# An antibody against a bacterial DUF2442 domain

Our target was a bacterial DUF2442 domain-containing protein, of which this sequence may represent a single domain. The site spanned a few strands, two short helices and the neighbouring loops, including the tail of the chain.

Here is the target: MNPRVISVEAIKDHTLKLSFENNETRLFDVSPFLEKGIFKELQDYNYFKRVSVAFGSVEWPHEQDFSNDTLYLLSTSLDS

And here is the antibody Fv we started from: VH: QVQLLESGAVLARPGTSVKISCKASGFTGRIVAAHWVKQRPGQGLEWIGGNIILINMSMYDPKFQGRVTITADTSTSTVFMELSSLRSEDTAVYYCARLDSNGRVYWGQGTLVTVSS VL: DIQMTQSPSSLSASVGDRVTITCKASQDLEYYLSWYQQKPEKAPKSLIYYISNLTDGVPSRFSGSGSGTDYTLTISSLQPEDFATYYCLQHRLSSGTFGGGTKVEIK

In silico complex, binder last:
Amino acid sequence: MNPRVISVEAIKDHTLKLSFENNETRLFDVSPFLEKGIFKELQDYNYFKRVSVAFGSVEWPHEQDFSNDTLYLLSTSLDS
Amino acid sequence: QVQLLESGAVLARPGTSVKISCKASGFTGRIVAAHWVKQRPGQGLEWIGGNIILINMSMYDPKFQGRVTITADTSTSTVFMELSSLRSEDTAVYYCARLDSNGRVYWGQGTLVTVSS
Amino acid sequence: DIQMTQSPSSLSASVGDRVTITCKASQDLEYYLSWYQQKPEKAPKSLIYYISNLTDGVPSRFSGSGSGTDYTLTISSLQPEDFATYYCLQHRLSSGTFGGGTKVEIK
Repeated sequence: MNPRVISVEAIKDHTLKLSFENNETRLFDVSPFLEKGIFKELQDYNYFKRVSVAFGSVEWPHEQDFSNDTLYLLSTSLDS
Repeated sequence: QVQLLESGAVLARPGTSVKISCKASGFTGRIVAAHWVKQRPGQGLEWIGGNIILINMSMYDPKFQGRVTITADTSTSTVFMELSSLRSEDTAVYYCARLDSNGRVYWGQGTLVTVSS
Repeated sequence: DIQMTQSPSSLSASVGDRVTITCKASQDLEYYLSWYQQKPEKAPKSLIYYISNLTDGVPSRFSGSGSGTDYTLTISSLQPEDFATYYCLQHRLSSGTFGGGTKVEIK
């Protein structure tokens, strides 16, 4: 039921700028997760930047991902 | 009408603990995170820690790590902060703040904690 | 860990003056910079979020600007109710750093 991600941009300080299919633009702060298991690899900013859209969500090359619900519900809107 | 209502003022002795609460009501948008902020008399604002509501994950400023516990009860829309091993420099007003899904921050009225021997 | 340097720490001004307060961050904040007003014995009040967006109900004489590491709050024509302490905040999902505050006093 939450809108799907259609594009992602890694911006500074471990943040994702997300576009959703309903025309929302939102910021998702990855920093709280950087000490958790496989997400520790995201601390390397050159690796962090390799994020891409997958199946209405996002993923990294070594299979780190977030659910679509996590991305939508924990992000904050940039739309005014 | 959005409101963050904090629990009442506390007078405590050094070495004891205090637990204060912050209840949210009237929000039309989703609350994403809760934060606690300290202000000593005549001083500026200092971030203590926070809680990411959906996943109940707490994070703390290193200065408070080990003495502070922040928890959330989503069924009552209440967030708590417990500060242990109280010292005179813990005398301060403690504010709760909440971040909504639109990037806006709302503030409670503050809770005065006085630590005196 | 982000450092926030706010200046000046205090200023004196007259009603009608243009007031400028600056906040310098140790790293690029992108979007995560907000401004708050606090009067004595009151909770802080939100003025601006995402650098330049006015919070609902805030008078248009308040404006925010900046990018990178340098950010500014401007009051275009100071009013009697604007004498207060102002704080910048770099604030993320589970972290935050306040500037040291700027006390705006009557000249």

Residues are numbered sequentially along each chain, without an antibody numbering scheme. Nothing here was measured: the structures were computed, and every effect on binding is a model's plausible guess.

At the start, the heavy chain lay mainly over target Pro32, Phe33, Leu73 and Leu74. The light chain reached from target Ile11 and Asp13 across Leu27 and Asp29 to the tail. A script chose the edits, and each design was compared with the parent sequence, meaning the best one up to that point.

## The light chain around target Leu27 and Asp29

The first design changed light-chain Leu93, in CDR-L3, to Glu. As for this edit, the binder ended up binding far worse in the prediction. The leucine had rested against target Asp29 and hydrogen-bonded to it through its backbone. With glutamate, the model could not place the antibody reliably. Putting one carboxylate beside another was a plausible cause, as was losing a nonpolar side chain.

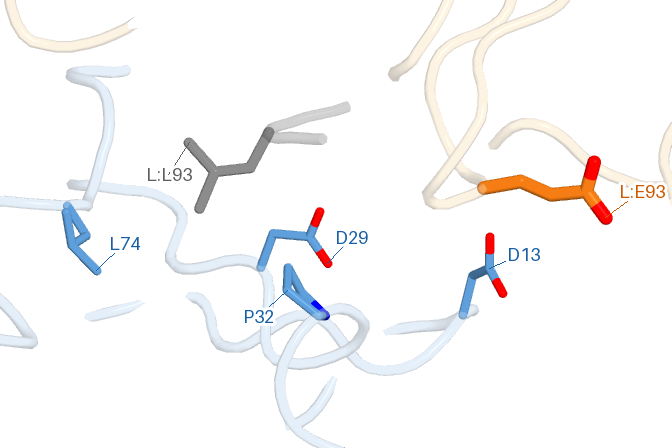
Light-chain Leu93 to Glu, overlaid on the parent's pose near target Asp13, Asp29, Pro32 and Leu74, with the old side chain gray, the new one orange and the target blue. Each close-up shows one of several predicted models, with close polar atoms joined by dashes; some don't hold up in repeat predictions, and the text doesn't count them.

Next came light-chain Tyr32 to Ser, in CDR-L1. The predicted interaction between the target and this variant was essentially unaffected. The ring had covered target Thr15 and Leu27, whereas serine made no lasting contact, and light-chain Arg92 also lost its hydrogen bond to Thr15. Apparently this ring could be spared, but with no gain, the parent stayed.

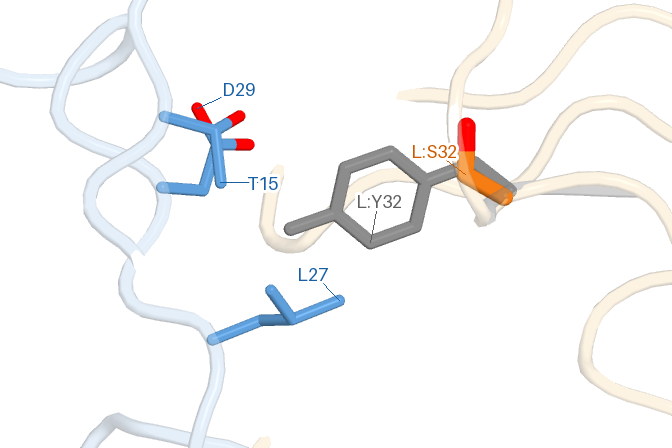
Light-chain Tyr32 to Ser, with target Thr15, Leu27 and Asp29.

Then light-chain Leu93 went to Phe. It seemed that this left predicted affinity about where it was. Phenylalanine kept the backbone hydrogen bond and the packing at target Asp29 and reached Pro32 as well, while light-chain Glu30 slipped off target Ile11. There appeared to be room for a larger hydrophobic group, though no reward for it, and leucine was retained.

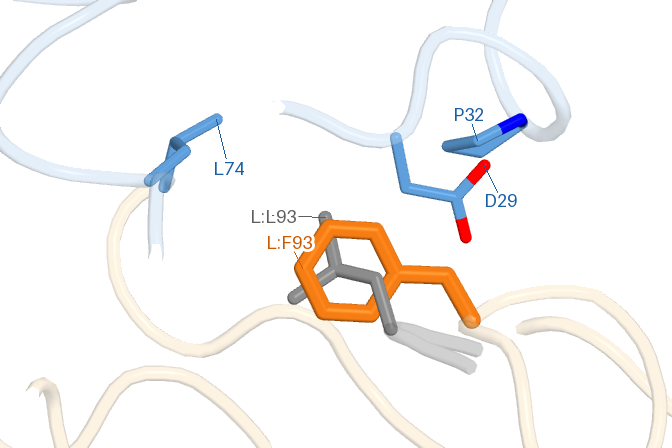
Light-chain Leu93 to Phe, with target Asp29, Pro32 and Leu74.

## The target's last helix and tail

In CDR-L2, light-chain Tyr50 was changed to Val. For this variant, binding probably deteriorated sharply, according to the model. The tyrosine had done two jobs, packing against target Leu27, Ser77 and Leu78 and hydrogen-bonding to Thr76 and the Ser77 backbone. Valine has neither the reach nor a hydroxyl, and no dependable arrangement of the complex emerged.

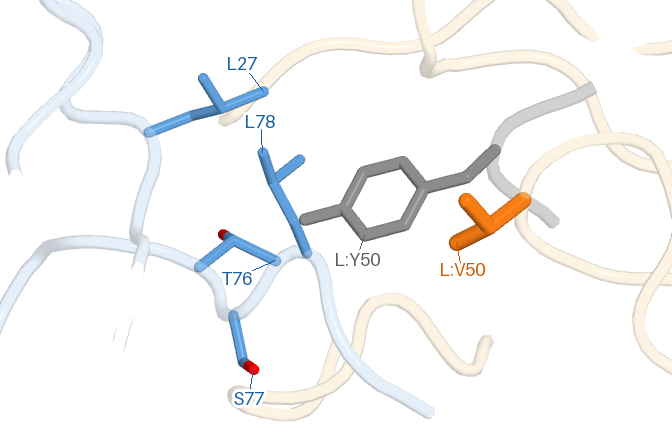
Light-chain Tyr50 to Val, with target Leu27, Thr76, Ser77 and Leu78.

The following design changed light-chain Tyr50 to Thr. With this edit, predicted binding weakened greatly. Threonine only grazed target Leu78 and made none of tyrosine's hydrogen bonds. A hydroxyl so close to the backbone presumably could not replace one held out on a broad ring.

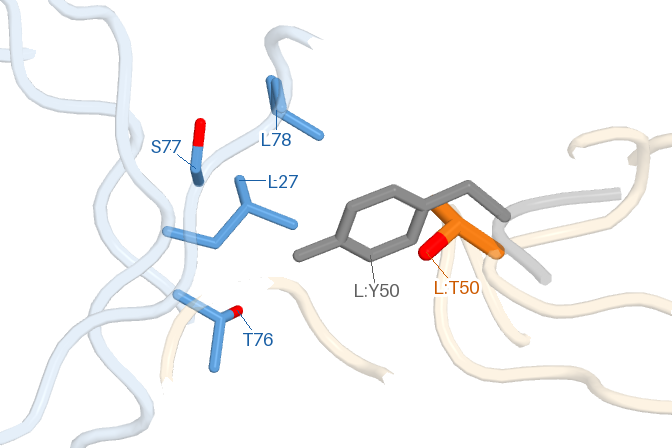
Light-chain Tyr50 to Thr, with target Leu27, Thr76, Ser77 and Leu78.

Over in CDR-H2, heavy-chain Ile52 became Val. This edit likely disfavored complex formation, and strongly, in the model. Isoleucine had bridged target Pro32 and Leu74, but valine, one carbon smaller, reached only Pro32. Heavy-chain Met57 also left target Phe33, and light-chain Tyr50 lost its hold on Ser77. I would infer that filling this hydrophobic spot helped seat both chains.

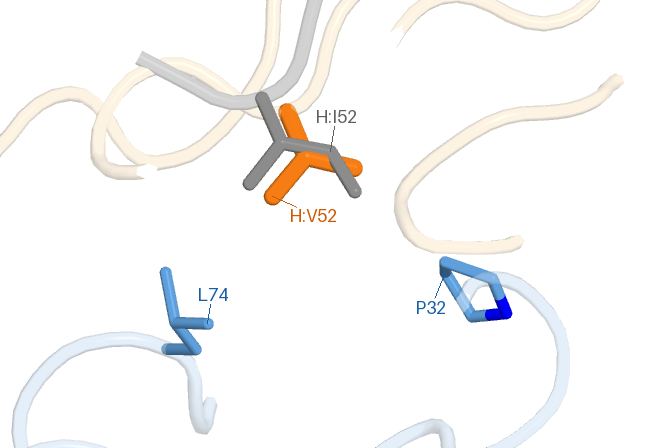
Heavy-chain Ile52 to Val, with target Pro32 and Leu74.

The next design combined light-chain Asp28 to Gln with light-chain Tyr50 to Leu. As for this pair, the binder was predicted to bind far worse. Gln28, in CDR-L1, still touched target Lys12 but lacked the charge for aspartate's salt bridge. Leu50 contacted only target Thr76, without hydrogen bonding. Elsewhere, heavy-chain Leu99 came off target Thr76 and light-chain Tyr32 came off Thr15. The earlier replacements made Tyr50 the natural suspect, although this design could not separate the edits. The starting sequence remained the parent.

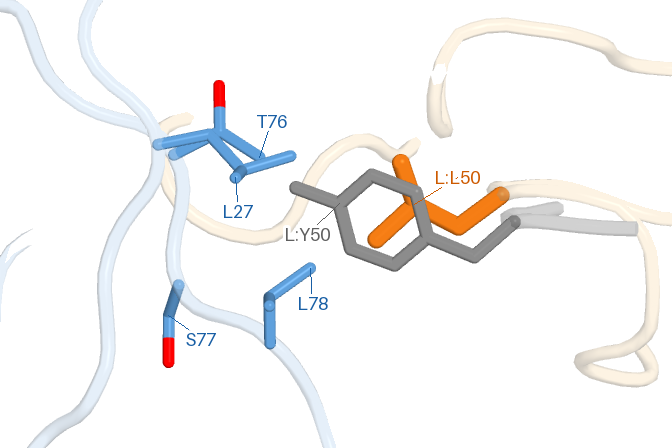
Light-chain Tyr50 to Leu, with target Leu27, Thr76, Ser77 and Leu78.

## The acidic patch at target Asp13 and Asp29

Light-chain Leu93 was then changed to Asn. The computed interaction between the target and this variant suffered badly. In place of leucine's fit against target Asp29, we had a complex the model could not settle on. Asparagine is neutral, so charge repulsion could not explain both this and the glutamate result. Since phenylalanine had been tolerated, the simplest reading was that the position needed a hydrophobic side chain.

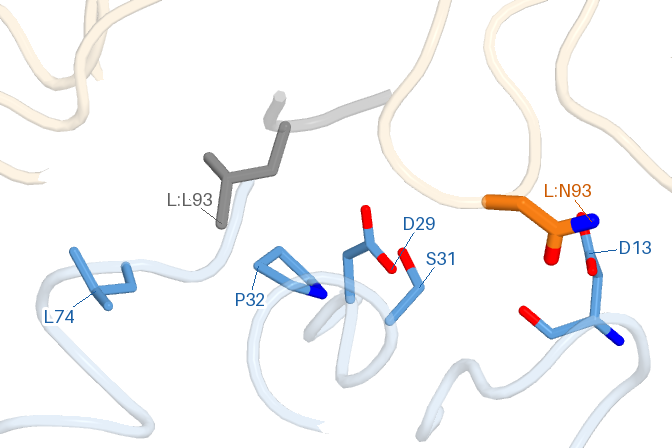
Light-chain Leu93 to Asn, overlaid on the parent's pose near target Asp13, Asp29, Ser31, Pro32 and Leu74.

Next was light-chain Tyr32 to Arg. It seemed to leave modelled affinity roughly unchanged. Arginine gave up the ring's contact with target Leu27, but formed a salt bridge to Asp13, hydrogen-bonded to Thr15 and lay against Asp29. Heavy-chain Met59 also reached target Pro32. Against that, light-chain Arg92 lost its packing on Asp13 and its bond to Thr15, and heavy-chain Arg30 lost its bond to the target Tyr72 backbone. The new arginine may simply have competed with Arg92 for the same partners, and it was not kept.

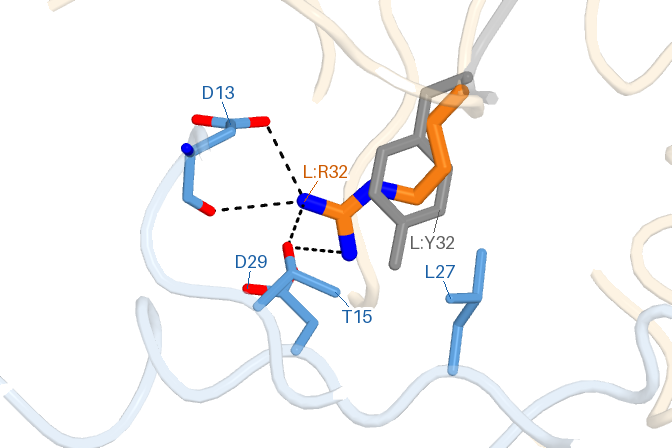
Light-chain Tyr32 to Arg, with target Asp13, Thr15, Leu27 and Asp29.

## Around the rim of the site

One design paired heavy-chain Arg30 to Pro with light-chain Glu30 to Ser. For this variant, predicted binding deteriorated. The arginine, in CDR-H1, sat near the like charge of target Arg26, yet it had packed against Leu73 and hydrogen-bonded to the backbone of Tyr72 and Leu73. Proline, which cannot donate hydrogen bonds, kept none of this. The glutamate had leaned on target Ile11 and Lys12, which serine merely brushed. Light-chain Tyr31 also lost its bond to target Lys17, and light-chain Tyr32 left Leu27. Either edit could have contributed, and neither was carried forward.

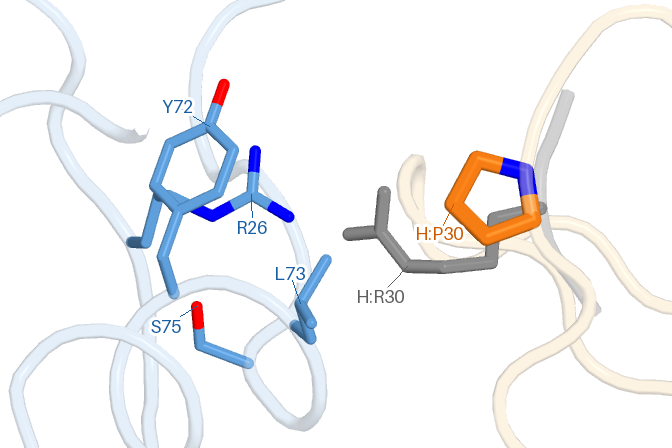
Heavy-chain Arg30 to Pro, with target Arg26, Tyr72, Leu73 and Ser75.

Another paired heavy-chain Gly103 to Ser with light-chain Ser94 to His. With these edits, modelled binding held steady. The glycine, in CDR-H3, had only skimmed target Thr76, while serine hydrogen-bonded to the Ser77 backbone. His94 traded contact with target Pro32 for packing and a hydrogen bond at Ser31. Meanwhile, heavy-chain Met57 lost target Phe33, and light-chain Asp28 lost Lys12, salt bridge included. Gains and losses perhaps cancelled, and the parent stood.

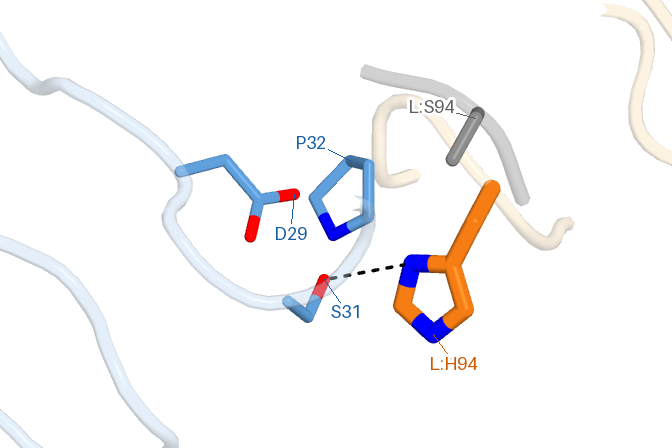
Light-chain Ser94 to His, with target Asp29, Ser31 and Pro32.

Then came heavy-chain Val32 to Tyr together with heavy-chain Ile52 to Trp. The pair likely disfavored complex formation by a wide computed margin. Both original side chains had nestled against target Leu74, with Ile52 also touching Pro32. With two large aromatics there, the model gave no trustworthy placement. Crowding was a reasonable explanation, though we could not assign it to either ring.

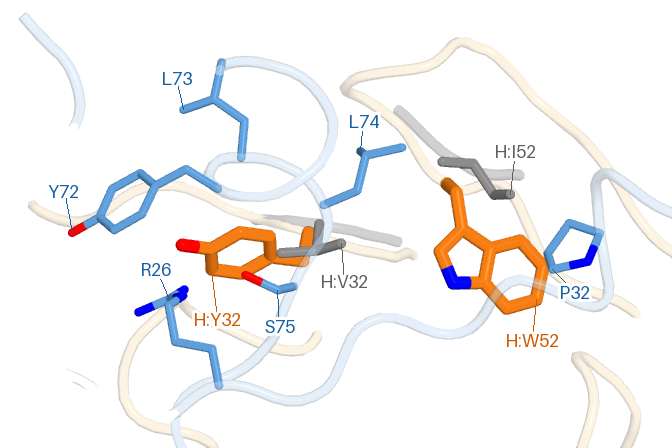
Heavy-chain Val32 to Tyr and Ile52 to Trp, overlaid on the parent's pose near target Pro32, Leu73 and Leu74.

Light-chain Glu30 to Ser appeared again, now with light-chain Asn53 to Arg. As for this combination, the binder ended up binding better in the prediction. Asn53, in CDR-L2, had scarcely reached target Ser80. The longer arginine lay along Leu78 and hydrogen-bonded to the backbone of Leu78 and Asp79, a natural role for a good donor beside an exposed tail. Ser30 again replaced glutamate's packing with a faint touch on target Ile11, Lys12 and Asp13. Hydrogen bonds from light-chain Tyr31 to target Lys17 and from light-chain Arg92 to Thr15 dropped out. The arginine offered the more visible explanation, but neither edit was tested alone. Both entered the new parent sequence.

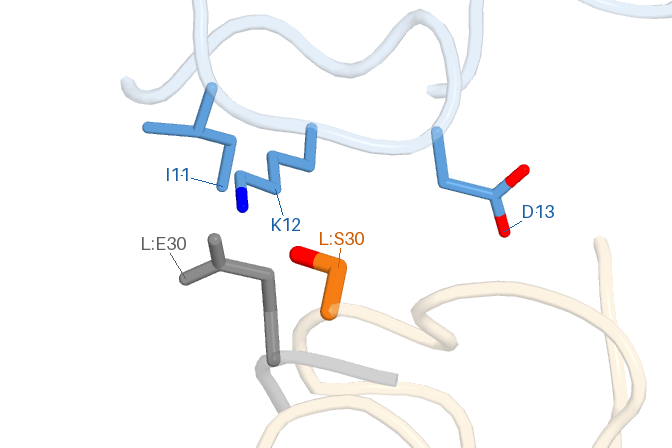
Light-chain Glu30 to Ser, with target Ile11, Lys12 and Asp13.

On that background, light-chain Tyr31 went to His. The predicted interaction with the target suffered. Tyrosine had spanned target Ile11, Leu27 and Leu78, and histidine kept the two leucines but lost Ile11. A smaller, more polar ring presumably covered this hydrophobic patch less well, so tyrosine stayed.

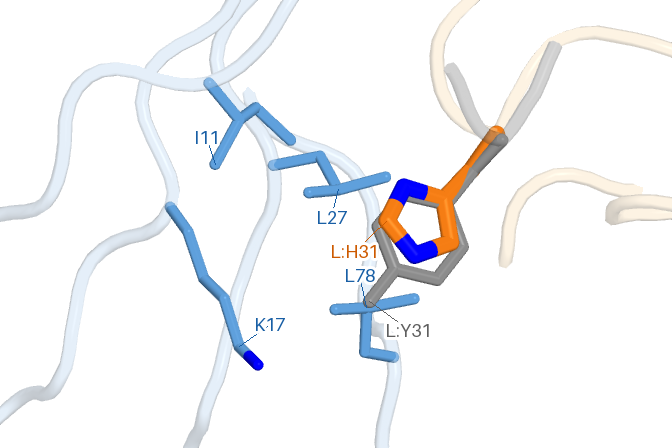
Light-chain Tyr31 to His, with target Ile11, Lys17, Leu27 and Leu78.

## The third loops of both chains

Light-chain His91, in CDR-L3, was changed to Leu. It seemed that this left predicted affinity higher. Neither residue made persistent contact with the target. Light-chain Tyr32 and Arg92 gained hydrogen bonds to target Thr15, but light-chain Asp28 lost its salt bridge to Lys12, Arg92 its packing on Asp29, and Leu93 its backbone bond to Asp29. Those contacts did not clearly explain the gain; leucine may have supported the loops from behind. This design became the parent sequence.

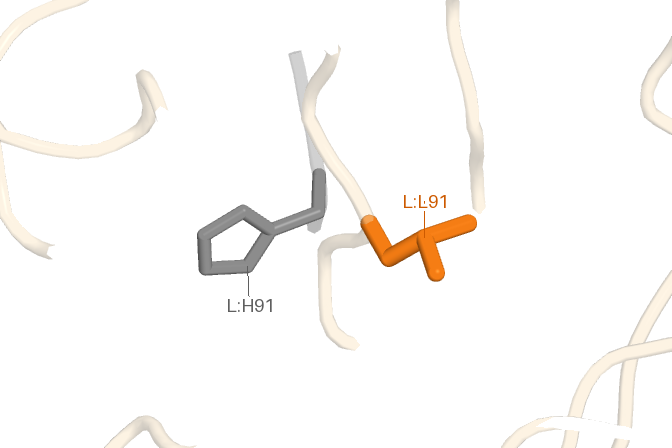
Light-chain His91 to Leu, with no target residue near enough to be drawn.

Next door, light-chain Arg92 went to Ser. For this variant, binding probably deteriorated, the model suggested. Arginine had formed salt bridges with target Asp13 and Asp29 and hydrogen bonds with Thr15 and the Asp13 backbone. Serine offered only a hydrogen bond to Asp29. Light-chain Tyr32 shifted from target Thr15 to Thr76, while bonds from light-chain Gln27 to target Asp13 and from heavy-chain Ser101 to target Arg26 disappeared. The acidic patch appeared to favor a long, positive side chain, and arginine was kept.

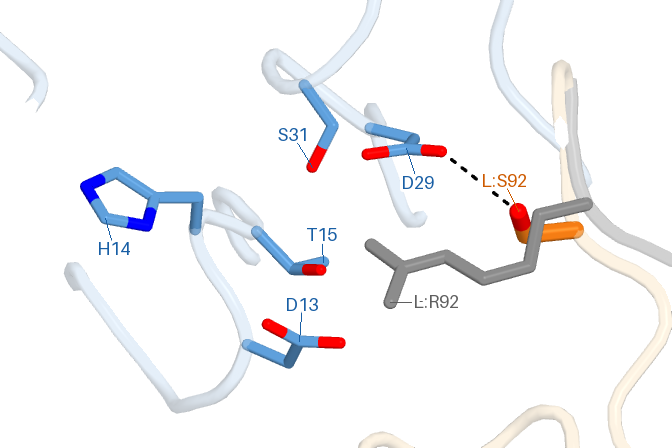
Light-chain Arg92 to Ser, with target Asp13, His14, Thr15, Asp29 and Ser31.

In CDR-H3, heavy-chain Arg104 became His. With this edit, computed binding stayed about level. Neither side chain engaged the target consistently. Light-chain Arg92 regained its packing on target Asp29, and light-chain Leu93 its backbone bond there, but without evident benefit, so the parent was unchanged.

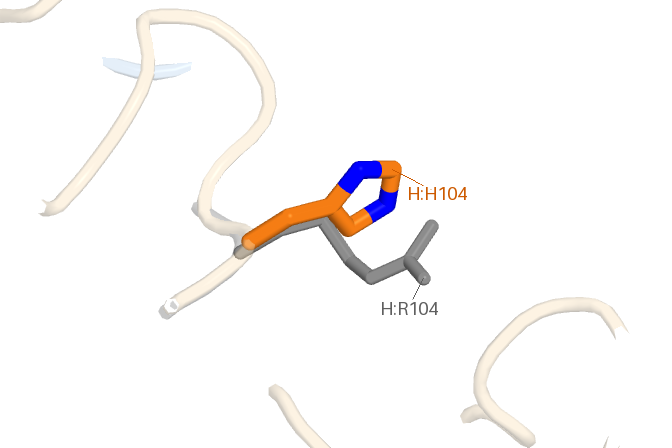
Heavy-chain Arg104 to His, with no target residue near enough to be drawn.

## The whole interface

The best design carried three light-chain edits: Glu30 to Ser, Asn53 to Arg and His91 to Leu. It was predicted to bind far better than the start, with a confidently modelled interface. In that model, light-chain Ser30 hydrogen-bonded to the target Lys12 backbone, and light-chain Arg53 held on to Leu78.

Here is its sequence: VH: QVQLLESGAVLARPGTSVKISCKASGFTGRIVAAHWVKQRPGQGLEWIGGNIILINMSMYDPKFQGRVTITADTSTSTVFMELSSLRSEDTAVYYCARLDSNGRVYWGQGTLVTVSS VL: DIQMTQSPSSLSASVGDRVTITCKASQDLSYYLSWYQQKPEKAPKSLIYYISRLTDGVPSRFSGSGSGTDYTLTISSLQPEDFATYYCLQLRLSSGTFGGGTKVEIK

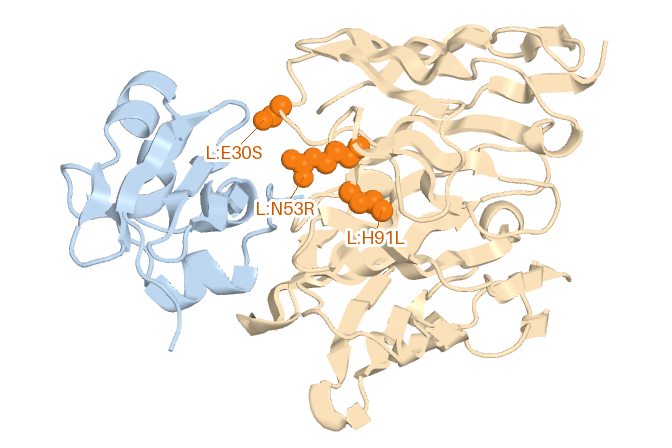
The final complex, with the target pale blue, the binder pale orange and the side chains that differ from the start as orange spheres.

So what did this target want? The predictions favored tyrosine at light-chain 50, for both packing and hydrogen bonding along the target's tail, and tyrosine at light-chain 31, across target Ile11, Leu27 and Leu78. They favored arginine at light-chain 92, between target Asp13 and Asp29, with a hydrophobic neighbour at 93. On the heavy chain, they favored isoleucine at 52, fitted between target Pro32 and Leu74. Improvements came from leucine at light-chain 91, behind the contact surface, and from light-chain Arg53 and Ser30 taken together. Light-chain 32 and heavy-chain 104 tolerated the replacements tried.

The predictions argued against small or aliphatic substitutes for light-chain Tyr50, polar residues at light-chain 93, and shortening light-chain Tyr31, light-chain Arg92 or heavy-chain Ile52. They also disfavored a pair of bulky aromatics against target Leu74, and proline at heavy-chain 30 in the one combination tried.